The target was UPF0225 protein EBB59_09600 from Gammaproteobacteria: MKAETCPCDRARAYADCCGRLHAGAPAADAEALMRSRYSAYVLGAEDYLRASWHPSTRPQGPLLEALTRLKWLRLKVLAHRRCDDDHAEVEFVARYLDNGRHRQLRENSRFRREAGRWYYVDGDIG

The starting antibody Fv, numbered sequentially along its heavy (H:) and light (L:) chains, was: VH: QVQLVQSGAEVKKPGASVKVSCKASGYTFTFYSIHWVRQAPGQGLEWMGRIRSSNGNTKYAPRLQDRVTMTRDTSTSTVYMELSSLRSEDTAVYYCARSDAGGMGYWGQGTTVTVSS VL: DVVMTQSPLSLPVTLGQPASISCKSSQSLLNIYGKNVLNWFQQRPGQSPRRLIYWASNRDSGVPDRFSGSGSGTDFTLKISRVEAEDVGVYYCMQSFQSPLTFGQGTRLEIK

A model of the two together, with the target as the first chain:
């Protein structure tokens, strides 16, 4: 039986990568959390996205309702920077189709660790 | 509490340069980017650019990119914006603002720069 | 560049009545996270801008619940359910979907 590849990294099986985090394992660092959140967007795991979002910046209302037209293609992590023990940045490029058109997003995402768990805060594009 | 405190008002002649400082406190300085936004008298807001405090990477508005330079000093938690070859249309209040939730959640008090002959 | 167009540019309102401000972008602001990257700011006379709304509909900390944001794609609205005297000022929308970040022209809210 061929294992499903992880949306965040085609070289890894989902069960050994983001699937562990989606099943409840804490992210070891901000990059692991960022990758798991990308995979959650690909798979439509809204509860995971909300739970992994820092409360101070968590959006109100539905997270995924407007995304049905997008098809995720590839994630590339460009950098992972520790600002201190509880603050980190992860810069990435995500490629996707939007109504058949190729698009690309580059973002520098910010993460905080609280009570031993990493949370997504926000990010800067470009 | 997050604070952004800017340097004082400046009066400059055309052709000179100005360097405005923005000192940050109450948060981990290297974790957030700082934007600069200006407002000419009676006018709206114009984004000038931003600097990523962690590594100094900048993005400038194309209209200003030949004249603006942003730097930061992590040891003093301070960001600087320098605008060269000043013209009378550069007379404005200059604000620094911290990136937050896809926008600018915290703003400095503003620095008035007056360019007059 | 993404052009942000506000209307009206001047908005006289009677105290206690609702107010509504429109902001239109020249292209969709919906990002890959399903968020419309549109902000609303208030600038009271003589003050720095203050953020009211991020991601089109999320109120910032400390912003009264009489302020609400709505819209998606290219059409966005800021509403004040009951205008108070302290609401006098200029309101700006801003997109941060792509560089350069751009603001609307501003809407001046005044009490009649």
């Amino acid at each position: 039986m061929k294992a499903e590849t992880c949306p965040c990294d085609r070289a890894r099986a989902y069960a050994d990568c983001c699937g562990r985090l989606h099943a409840g394992a804490p992210a070891a660092d901000a990059e692991a959390l960022m990758r798991s959140r990308y995979s959650a967007y690909v798979l439509g795991a809204e509860d995971y996205l909300r739970a992994s979002w820092h409360p101070s910046t968590r959006p109100q209302g539905p997270l995924l309702e407007a995304l049905t037209r997008l098809k995720w293609l590839r994630l590339k992590v460009l950098a992972h920077r520790r600002c201190d023990d509880d603050h980190a940045e992860v810069e990435f490029v995500a490629r996707y189709l939007d109504n058949g058109r190729h698009r690309q997003l580059r973002e520098n995402s910010r993460f905080r660790r609280e009570a031993g768990r990493w949370y997504y805060v926000d990010g800067d594009i470009g | 509490q997050v604070q952004l405190v800017q340097s004082g008002a400046e009066v400059k002649k055309p052709g000179a340069s100005v360097k405005v400082s923005c000192k940050a406190s109450g948060y981990t300085f290297t974790f957030y980017s700082i934007h600069w936004v200006r407002q000419a008298p009676g006018q709206g807001l114009e984004w000038m650019g931003r600097i990523r405090s962690s590594n100094g990477n900048t993005k400038y508005a194309p209209r200003l990119q030949d004249r603006v330079t942003m730097t930061r000093d992590t040891s003093t938690s301070t960001v600087y914006m320098e605008l060269s070859s000043l013209r009378s249309e550069d007379t404005a209040v200059y604000y620094c603002a911290r990136s937050d939730a896809g926008g600018m959640g915290y703003w400095g008090q503003g620095t008035t720069v007056t360019v007059s002959s | 560049d993404v052009v942000m167009t506000q209307s009206p540019l001047s908005l006289p309102v009677t105290l206690g009545q609702p107010a509504s401000i429109s902001c239109k972008s020249s292209q969709s602001l919906l990002n890959i996270y399903g968020k419309n990257v549109l902000n609303w700011f208030q600038q009271r006379p003589g003050q720095s801008p203050r953020r009211l709304i991020y991601w089109a509909s999320n109120r910032d900390s400390g912003v009264p619940d009489r302020f609400s944001g709505s819209g998606s794609g290219t059409d966005f609205t800021l509403k004040i359910s009951r205008v108070e005297a302290e609401d006098v000022g200029v309101y700006y929308c801003m997109q941060s979907f792509q560089s350069p970040l751009t603001f609307g022209q501003g809407t001046r809210l005044e009490i009649k």

All structures and changes in binding described here were predicted, not measured.

## Mutant 1: H:Ser54Lys and H:Gly102Thr

For the H:Ser54Lys plus H:Gly102Thr mutant, expected binding was far weaker than the parent sequence's. In CDR-H2, H:Ser54 had hydrogen-bonded to target Glu89, while H:Gly102 in CDR-H3 had grazed target Asp122. Either larger side chain might have crowded the interface, but there was no reliable model of the complex to check.

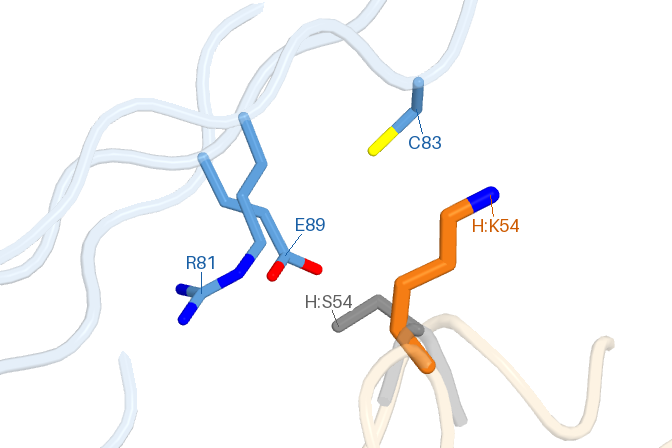
H:Ser54Lys, with the old side chain gray, the new one orange, and target Arg81, Cys83 and Glu89 blue. Only one of the repeated predictions is pictured each time, with dashes for its possible hydrogen bonds; some don't hold up in repeat predictions, and the text doesn't count them.

## Mutant 2: H:Thr28Asn and L:Asn58Trp

In the presence of H:Thr28Asn and L:Asn58Trp, predicted binding appeared diminished. H:Thr28 in CDR-H1 had rested against target His87, and L:Asn58 in CDR-L2 had skimmed target Arg58, Pro59 and Gln60. The mutant could not be placed with confidence, and neither substitution could be blamed individually.

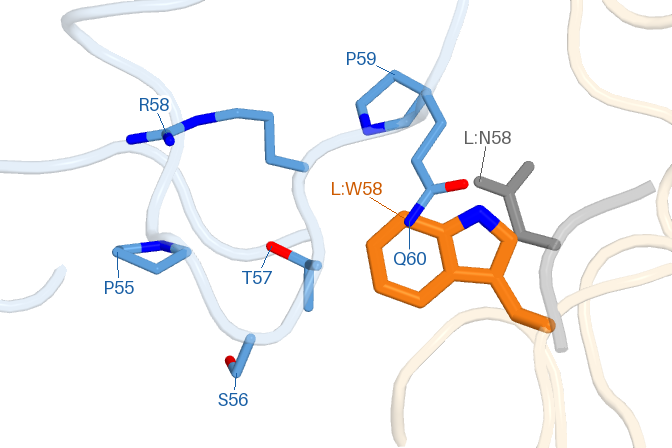
L:Asn58Trp beside the target stretch from Pro55 to Gln60.

## Mutant 3: H:Phe31Trp

All told, the H:Phe31Trp mutant was predicted to bind more weakly. This CDR-H1 phenylalanine had packed against target His87, Ala88, Arg110, Phe111, Arg112 and Val121. Tryptophan kept all but Ala88, while H:Thr28 lost target His87 and L:Trp55 lost target Pro59. The larger ring may have shifted the fit, at a cost that a new hydrogen bond from L:Lys35 to the target's Thr57 backbone did not repay.

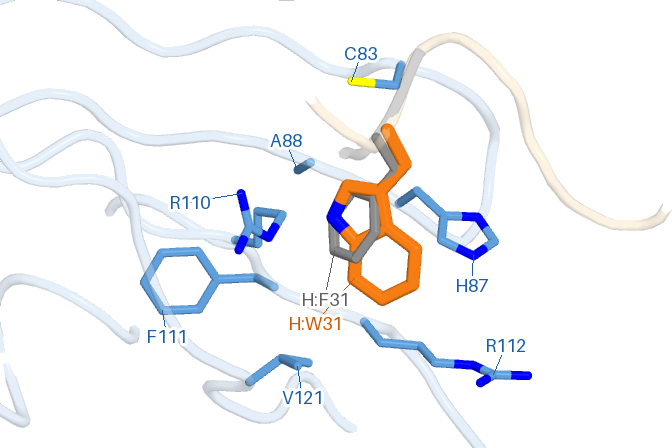
H:Phe31Trp among target His87, Ala88, Arg110, Phe111 and Arg112.

## Mutant 4: L:Ser96Asn

The takeaway for L:Ser96Asn was that computed binding held steady. The CDR-L3 serine had only brushed target Ile125, and asparagine made no lasting contact, so little seemed to be at stake. The parent sequence stayed.

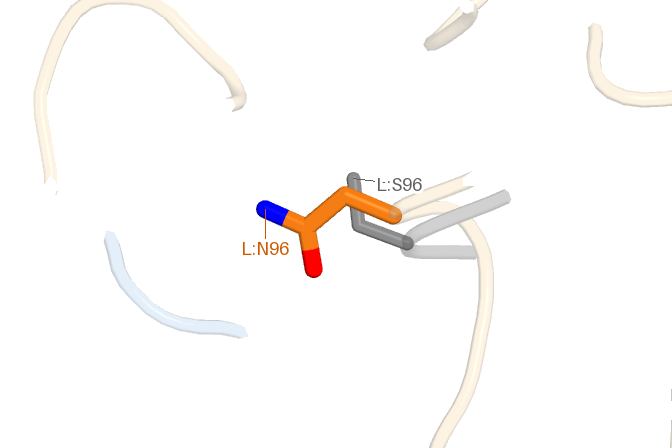
L:Ser96Asn, with no target residue near enough to draw.

## Mutant 5: L:Ser99Ala

As for L:Ser99Ala, predicted binding was essentially unaffected. At this CDR-L3 position, both small side chains scarcely reached target Ile125, suggesting that the hydroxyl contributed little. H:Phe31 lost its contact with target Val121 without an evident penalty.

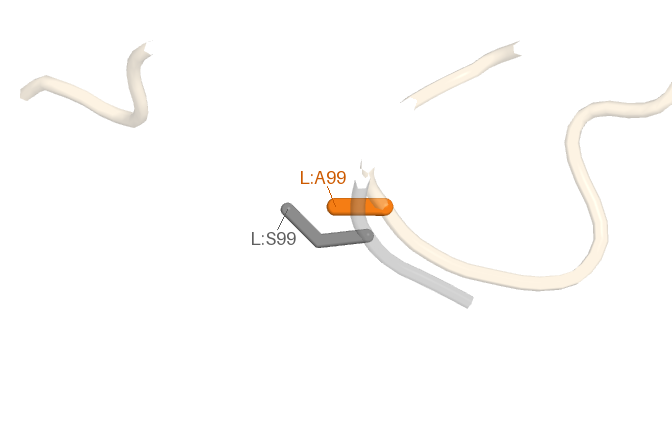
L:Ser99Ala, with no target residue within drawing range.

## Mutant 6: H:Asn55Pro and L:Lys35Arg

For H:Asn55Pro with L:Lys35Arg, binding was expected to be weaker than the parent sequence's. H:Asn55 in CDR-H2 had made no stable target contact, whereas L:Lys35 in CDR-L1 had lain against target Pro59. Proline might have strained its loop, or arginine might have fitted poorly, but no trustworthy pose emerged to distinguish these ideas.

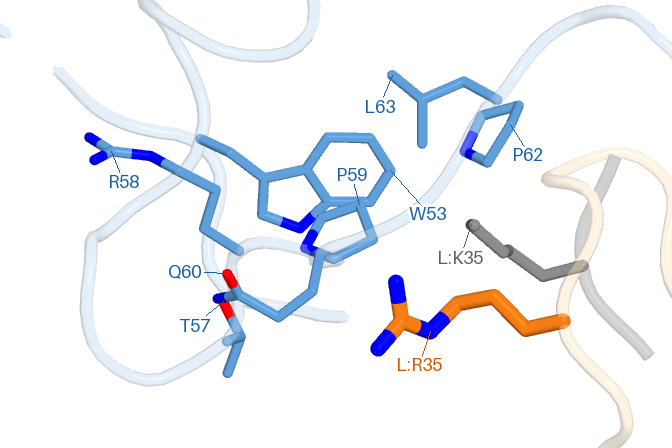
L:Lys35Arg near target Trp53, Pro59 and Leu63.

## Mutant 7: H:Phe31Met

With H:Phe31Met present, modelled binding appeared greatly diminished, and the bound arrangement was uncertain. Methionine stayed hydrophobic but replaced a rigid, flat ring with a flexible chain. The target patch around His87, Arg110 and Arg112 probably needed an aromatic face, a common partner for histidine and arginine.

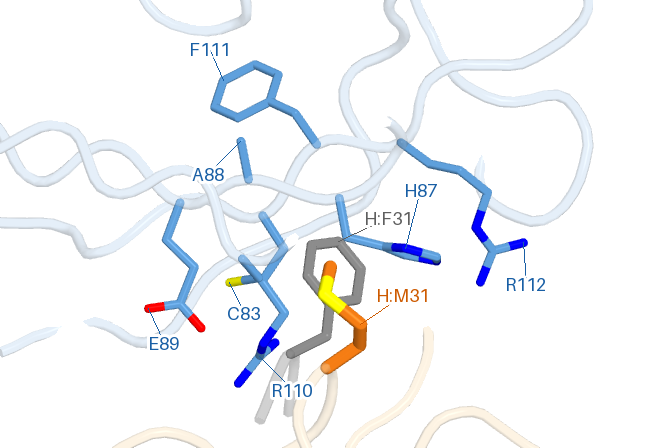
H:Phe31Met with target His87, Arg110, Phe111 and Arg112.

## Mutant 8: H:Ser54Lys

Overall, the H:Ser54Lys mutant was computed to bind far more weakly, so this substitution was damaging even without H:Gly102Thr. Lysine might look like a good partner for target Glu89, but serine had already reached that carboxylate. Excess length or repulsion from nearby target Arg81 could explain the result, although no dependable structure was obtained.

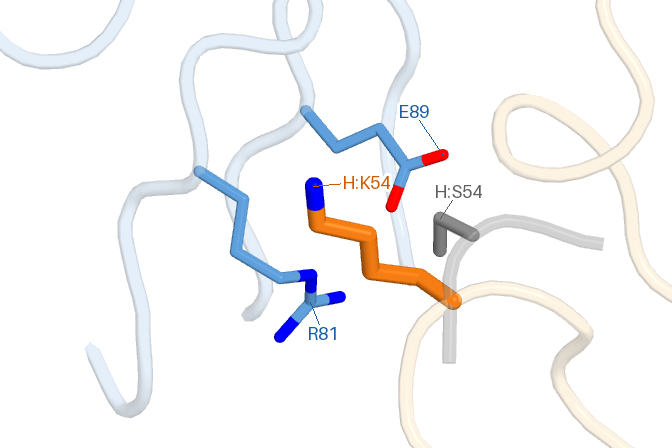
H:Ser54Lys with target Arg81 and Glu89.

## Mutant 9: L:Lys35Leu

The upshot of L:Lys35Leu was that predicted binding improved. Leucine kept lysine's packing against target Pro59 and added target Trp53, so a compact, uncharged side chain probably suited these nonpolar rings better. Elsewhere, L:Ile32 gained target Leu70 and H:Phe31 lost target Val121. This mutant replaced the starting design as the parent sequence.

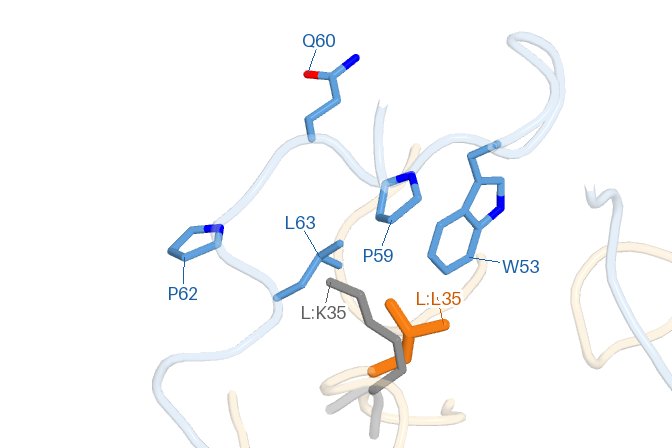
L:Lys35Leu beside target Trp53, Pro59 and Leu63.

## Mutant 10: H:Phe31Glu

In the case of H:Phe31Glu, predicted binding suffered badly. Phenylalanine had covered the patch containing target His87, Arg110 and Arg112, with a backbone hydrogen bond to Arg110. Glutamate yielded no convincing pose. A charge complementary to the arginines apparently could not replace broad ring packing.

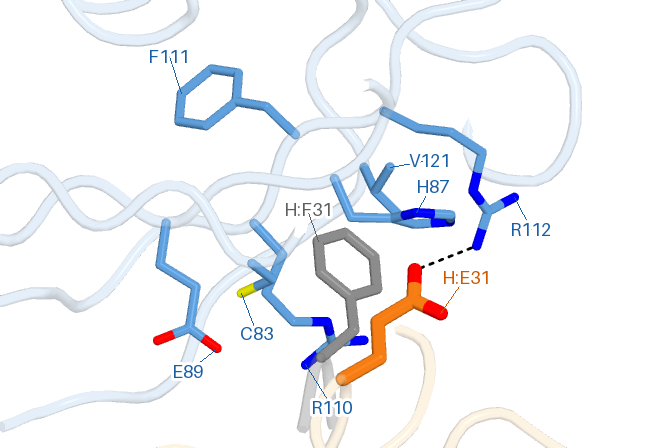
H:Phe31Glu near target His87, Glu89, Arg110 and Arg112.

## Mutant 11: H:Phe31Trp and L:Ser99Leu

For H:Phe31Trp plus L:Ser99Leu, expected binding was stronger than the parent sequence's, and both were carried forward. Tryptophan retained phenylalanine's packing partners and added target Cys83 and Val121. It hydrogen-bonded to the target backbone at Ala88 and Phe111, while the bond to Arg110 disappeared. L:Leu99 packed against target Ile125, where serine had lacked a steady contact.

H:Arg50 also engaged target Asp124 and Ile125, and H:Ser99 bonded to Asp124, although H:Thr28 lost target His87. Since tryptophan alone had hurt the starting design, either L:Leu99 supplied the gain or the ring fitted better in this background. The two effects were not separated.

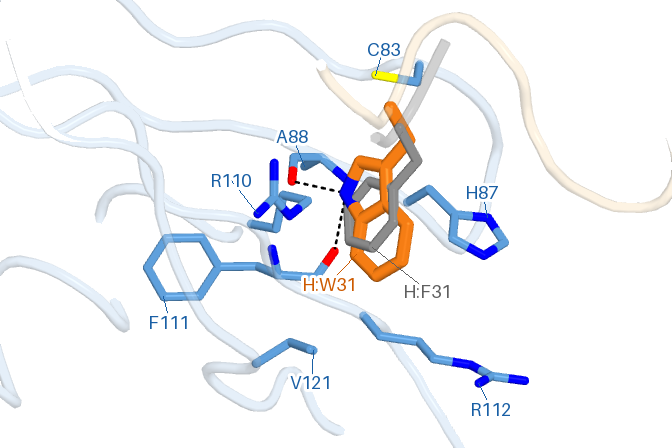
H:Phe31Trp with target Cys83, His87, Ala88, Phe111 and Val121.

## Mutant 12: H:Asp100Gln

In the presence of H:Asp100Gln, computed binding appeared unchanged, and the substitution was not kept. The CDR-H3 aspartate had only grazed target Arg110 and Asp122, and glutamine grazed Asp122 alone, while L:Tyr33 lost target Tyr120. Any repulsion between the aspartates was presumably too weak for its removal to matter.

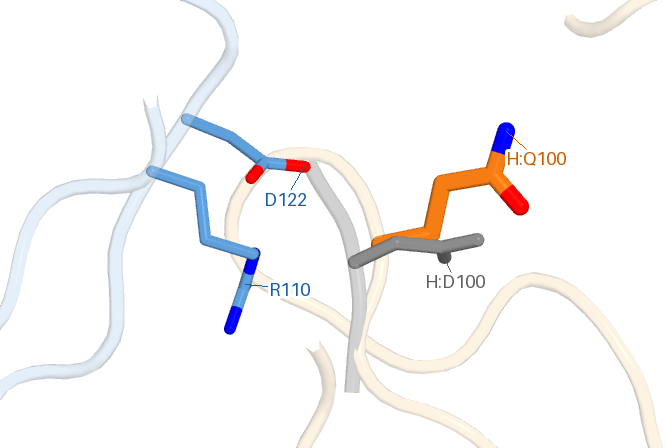
H:Asp100Gln near target Arg110 and Asp122.

## Mutant 13: L:Tyr33Leu

All told, the L:Tyr33Leu mutant was predicted to bind more strongly, and it became the parent sequence. The CDR-L1 leucine preserved the packing and backbone hydrogen bond with target Tyr41, but gave up tyrosine's packing against target Glu107 and Tyr120 and its hydrogen bond to Glu107. H:Ser99 gained a backbone hydrogen bond to target Arg110. These contacts did not readily explain the improvement.

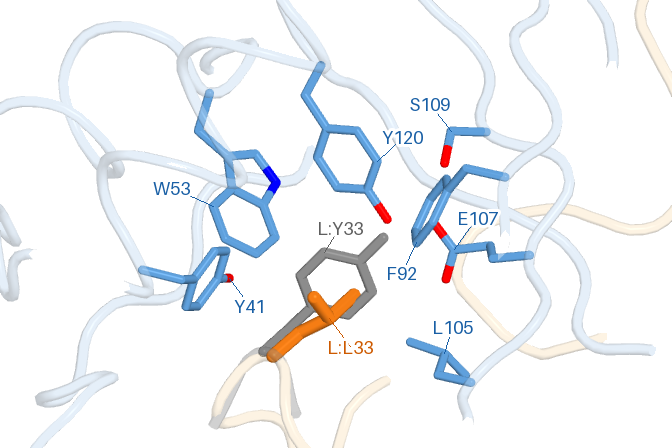
L:Tyr33Leu among target Tyr41, Leu105, Glu107 and Tyr120.

## Mutant 14: H:Arg50Lys and L:Ile32Phe

The takeaway for H:Arg50Lys with L:Ile32Phe was that modelled binding deteriorated. In CDR-H2, lysine kept the hydrogen bond to the target's Ile125 backbone but lost arginine's packing against target Asp124. In CDR-L1, phenylalanine traded target Leu70 for Phe92 while retaining Trp72, Tyr96 and Leu105.

H:Trp31 and H:Lys59 also lost hydrogen bonds to the target backbone at Phe111 and Gly126, respectively. These losses may have outweighed new links from H:Arg52 to target Glu89 and Asn108, though neither substitution was tested alone.

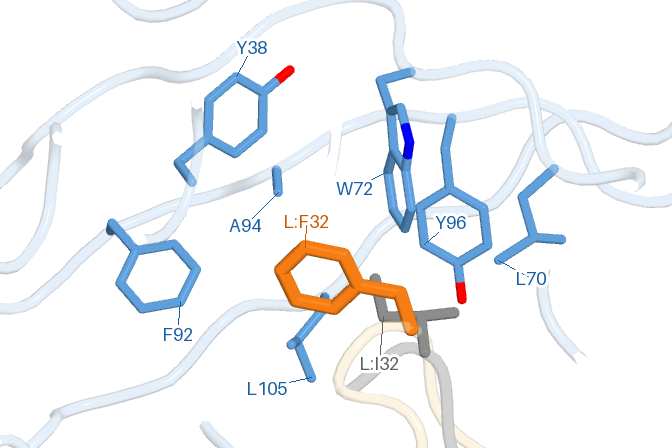
L:Ile32Phe with target Leu70, Trp72, Phe92, Tyr96 and Leu105.

## Mutant 15: H:Tyr32Trp

As for H:Tyr32Trp, predicted binding suffered. Both CDR-H1 rings packed against target Arg110, but H:Thr30 lost its backbone hydrogen bond to target Arg81, and H:Ser99 swapped its backbone bond to Arg110 for a side-chain one. The extra bulk may have displaced its neighbours without finding new partners.

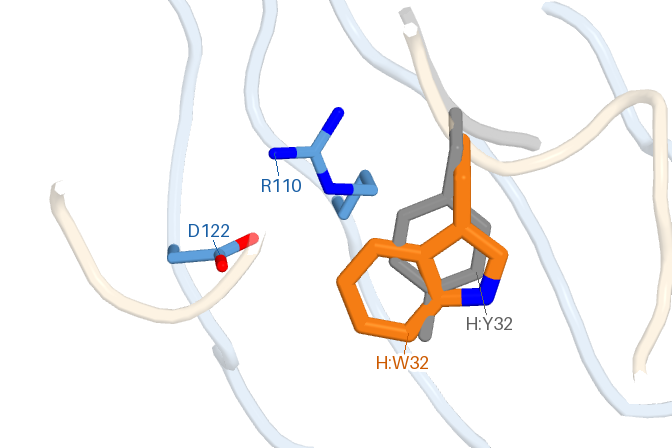
H:Tyr32Trp beside target Arg110 and Asp122.

## Mutant 16: H:Tyr32Phe and L:Ile32Pro

For H:Tyr32Phe plus L:Ile32Pro, expected binding was stronger than the parent sequence's, and both were kept. H:Phe32 still lay against target Arg110 without the hydroxyl. L:Pro32 held target Trp72, Tyr96 and Leu105 but released Leu70. Proline may have stiffened CDR-L1 usefully, but the contacts showed no clear cause and neither substitution could claim the credit.

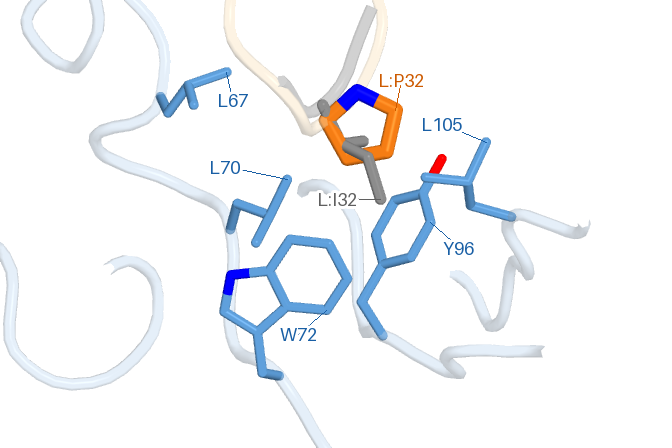
L:Ile32Pro among target Leu70, Trp72, Tyr96 and Leu105.

## What the predictions favored

Mutant 16 was the best overall, with a confidently modelled interface and far better predicted binding than the start. It carried H:Phe31Trp, H:Tyr32Phe, L:Ile32Pro, L:Tyr33Leu, L:Lys35Leu and L:Ser99Leu.

Its sequence was: VH: QVQLVQSGAEVKKPGASVKVSCKASGYTFTWFSIHWVRQAPGQGLEWMGRIRSSNGNTKYAPRLQDRVTMTRDTSTSTVYMELSSLRSEDTAVYYCARSDAGGMGYWGQGTTVTVSS VL: DVVMTQSPLSLPVTLGQPASISCKSSQSLLNPLGLNVLNWFQQRPGQSPRRLIYWASNRDSGVPDRFSGSGSGTDFTLKISRVEAEDVGVYYCMQSFQLPLTFGQGTRLEIK

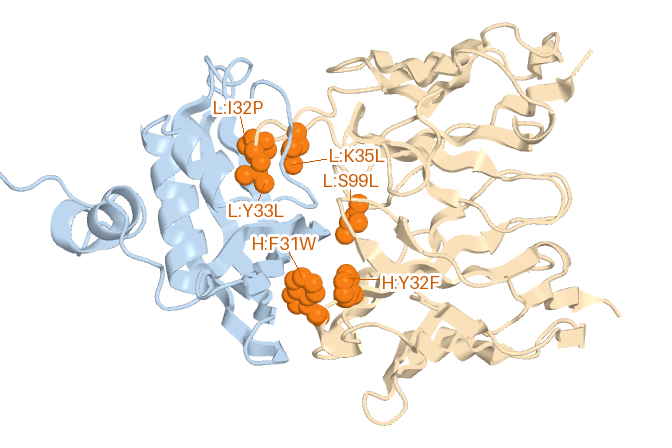
The final complex, with the target pale blue, the binder pale orange and the substituted side chains as orange spheres.

The predictions favored an aromatic ring at H:31 against the target patch around His87, Arg110 and Arg112, with tryptophan succeeding only alongside other substitutions. At H:32, they favored a ring smaller than tryptophan against target Arg110. The best design also retained a polar network: H:Ser54 with target Glu89, H:Arg52 with target Glu91, and H:Ser33, H:Arg50 and H:Ser99 around target Asp124.

On the light chain, they favored modest nonpolar side chains. The clearest cases were leucine at L:35 against target Trp53 and Pro59, and at L:33 against target Tyr41. L:Pro32 by target Trp72 and Tyr96, and L:Leu99 by target Ile125, had support only from paired substitutions. The main things to avoid were losing the ring at H:31, putting lysine at H:54, and adding a charge merely because the target had an opposite one nearby.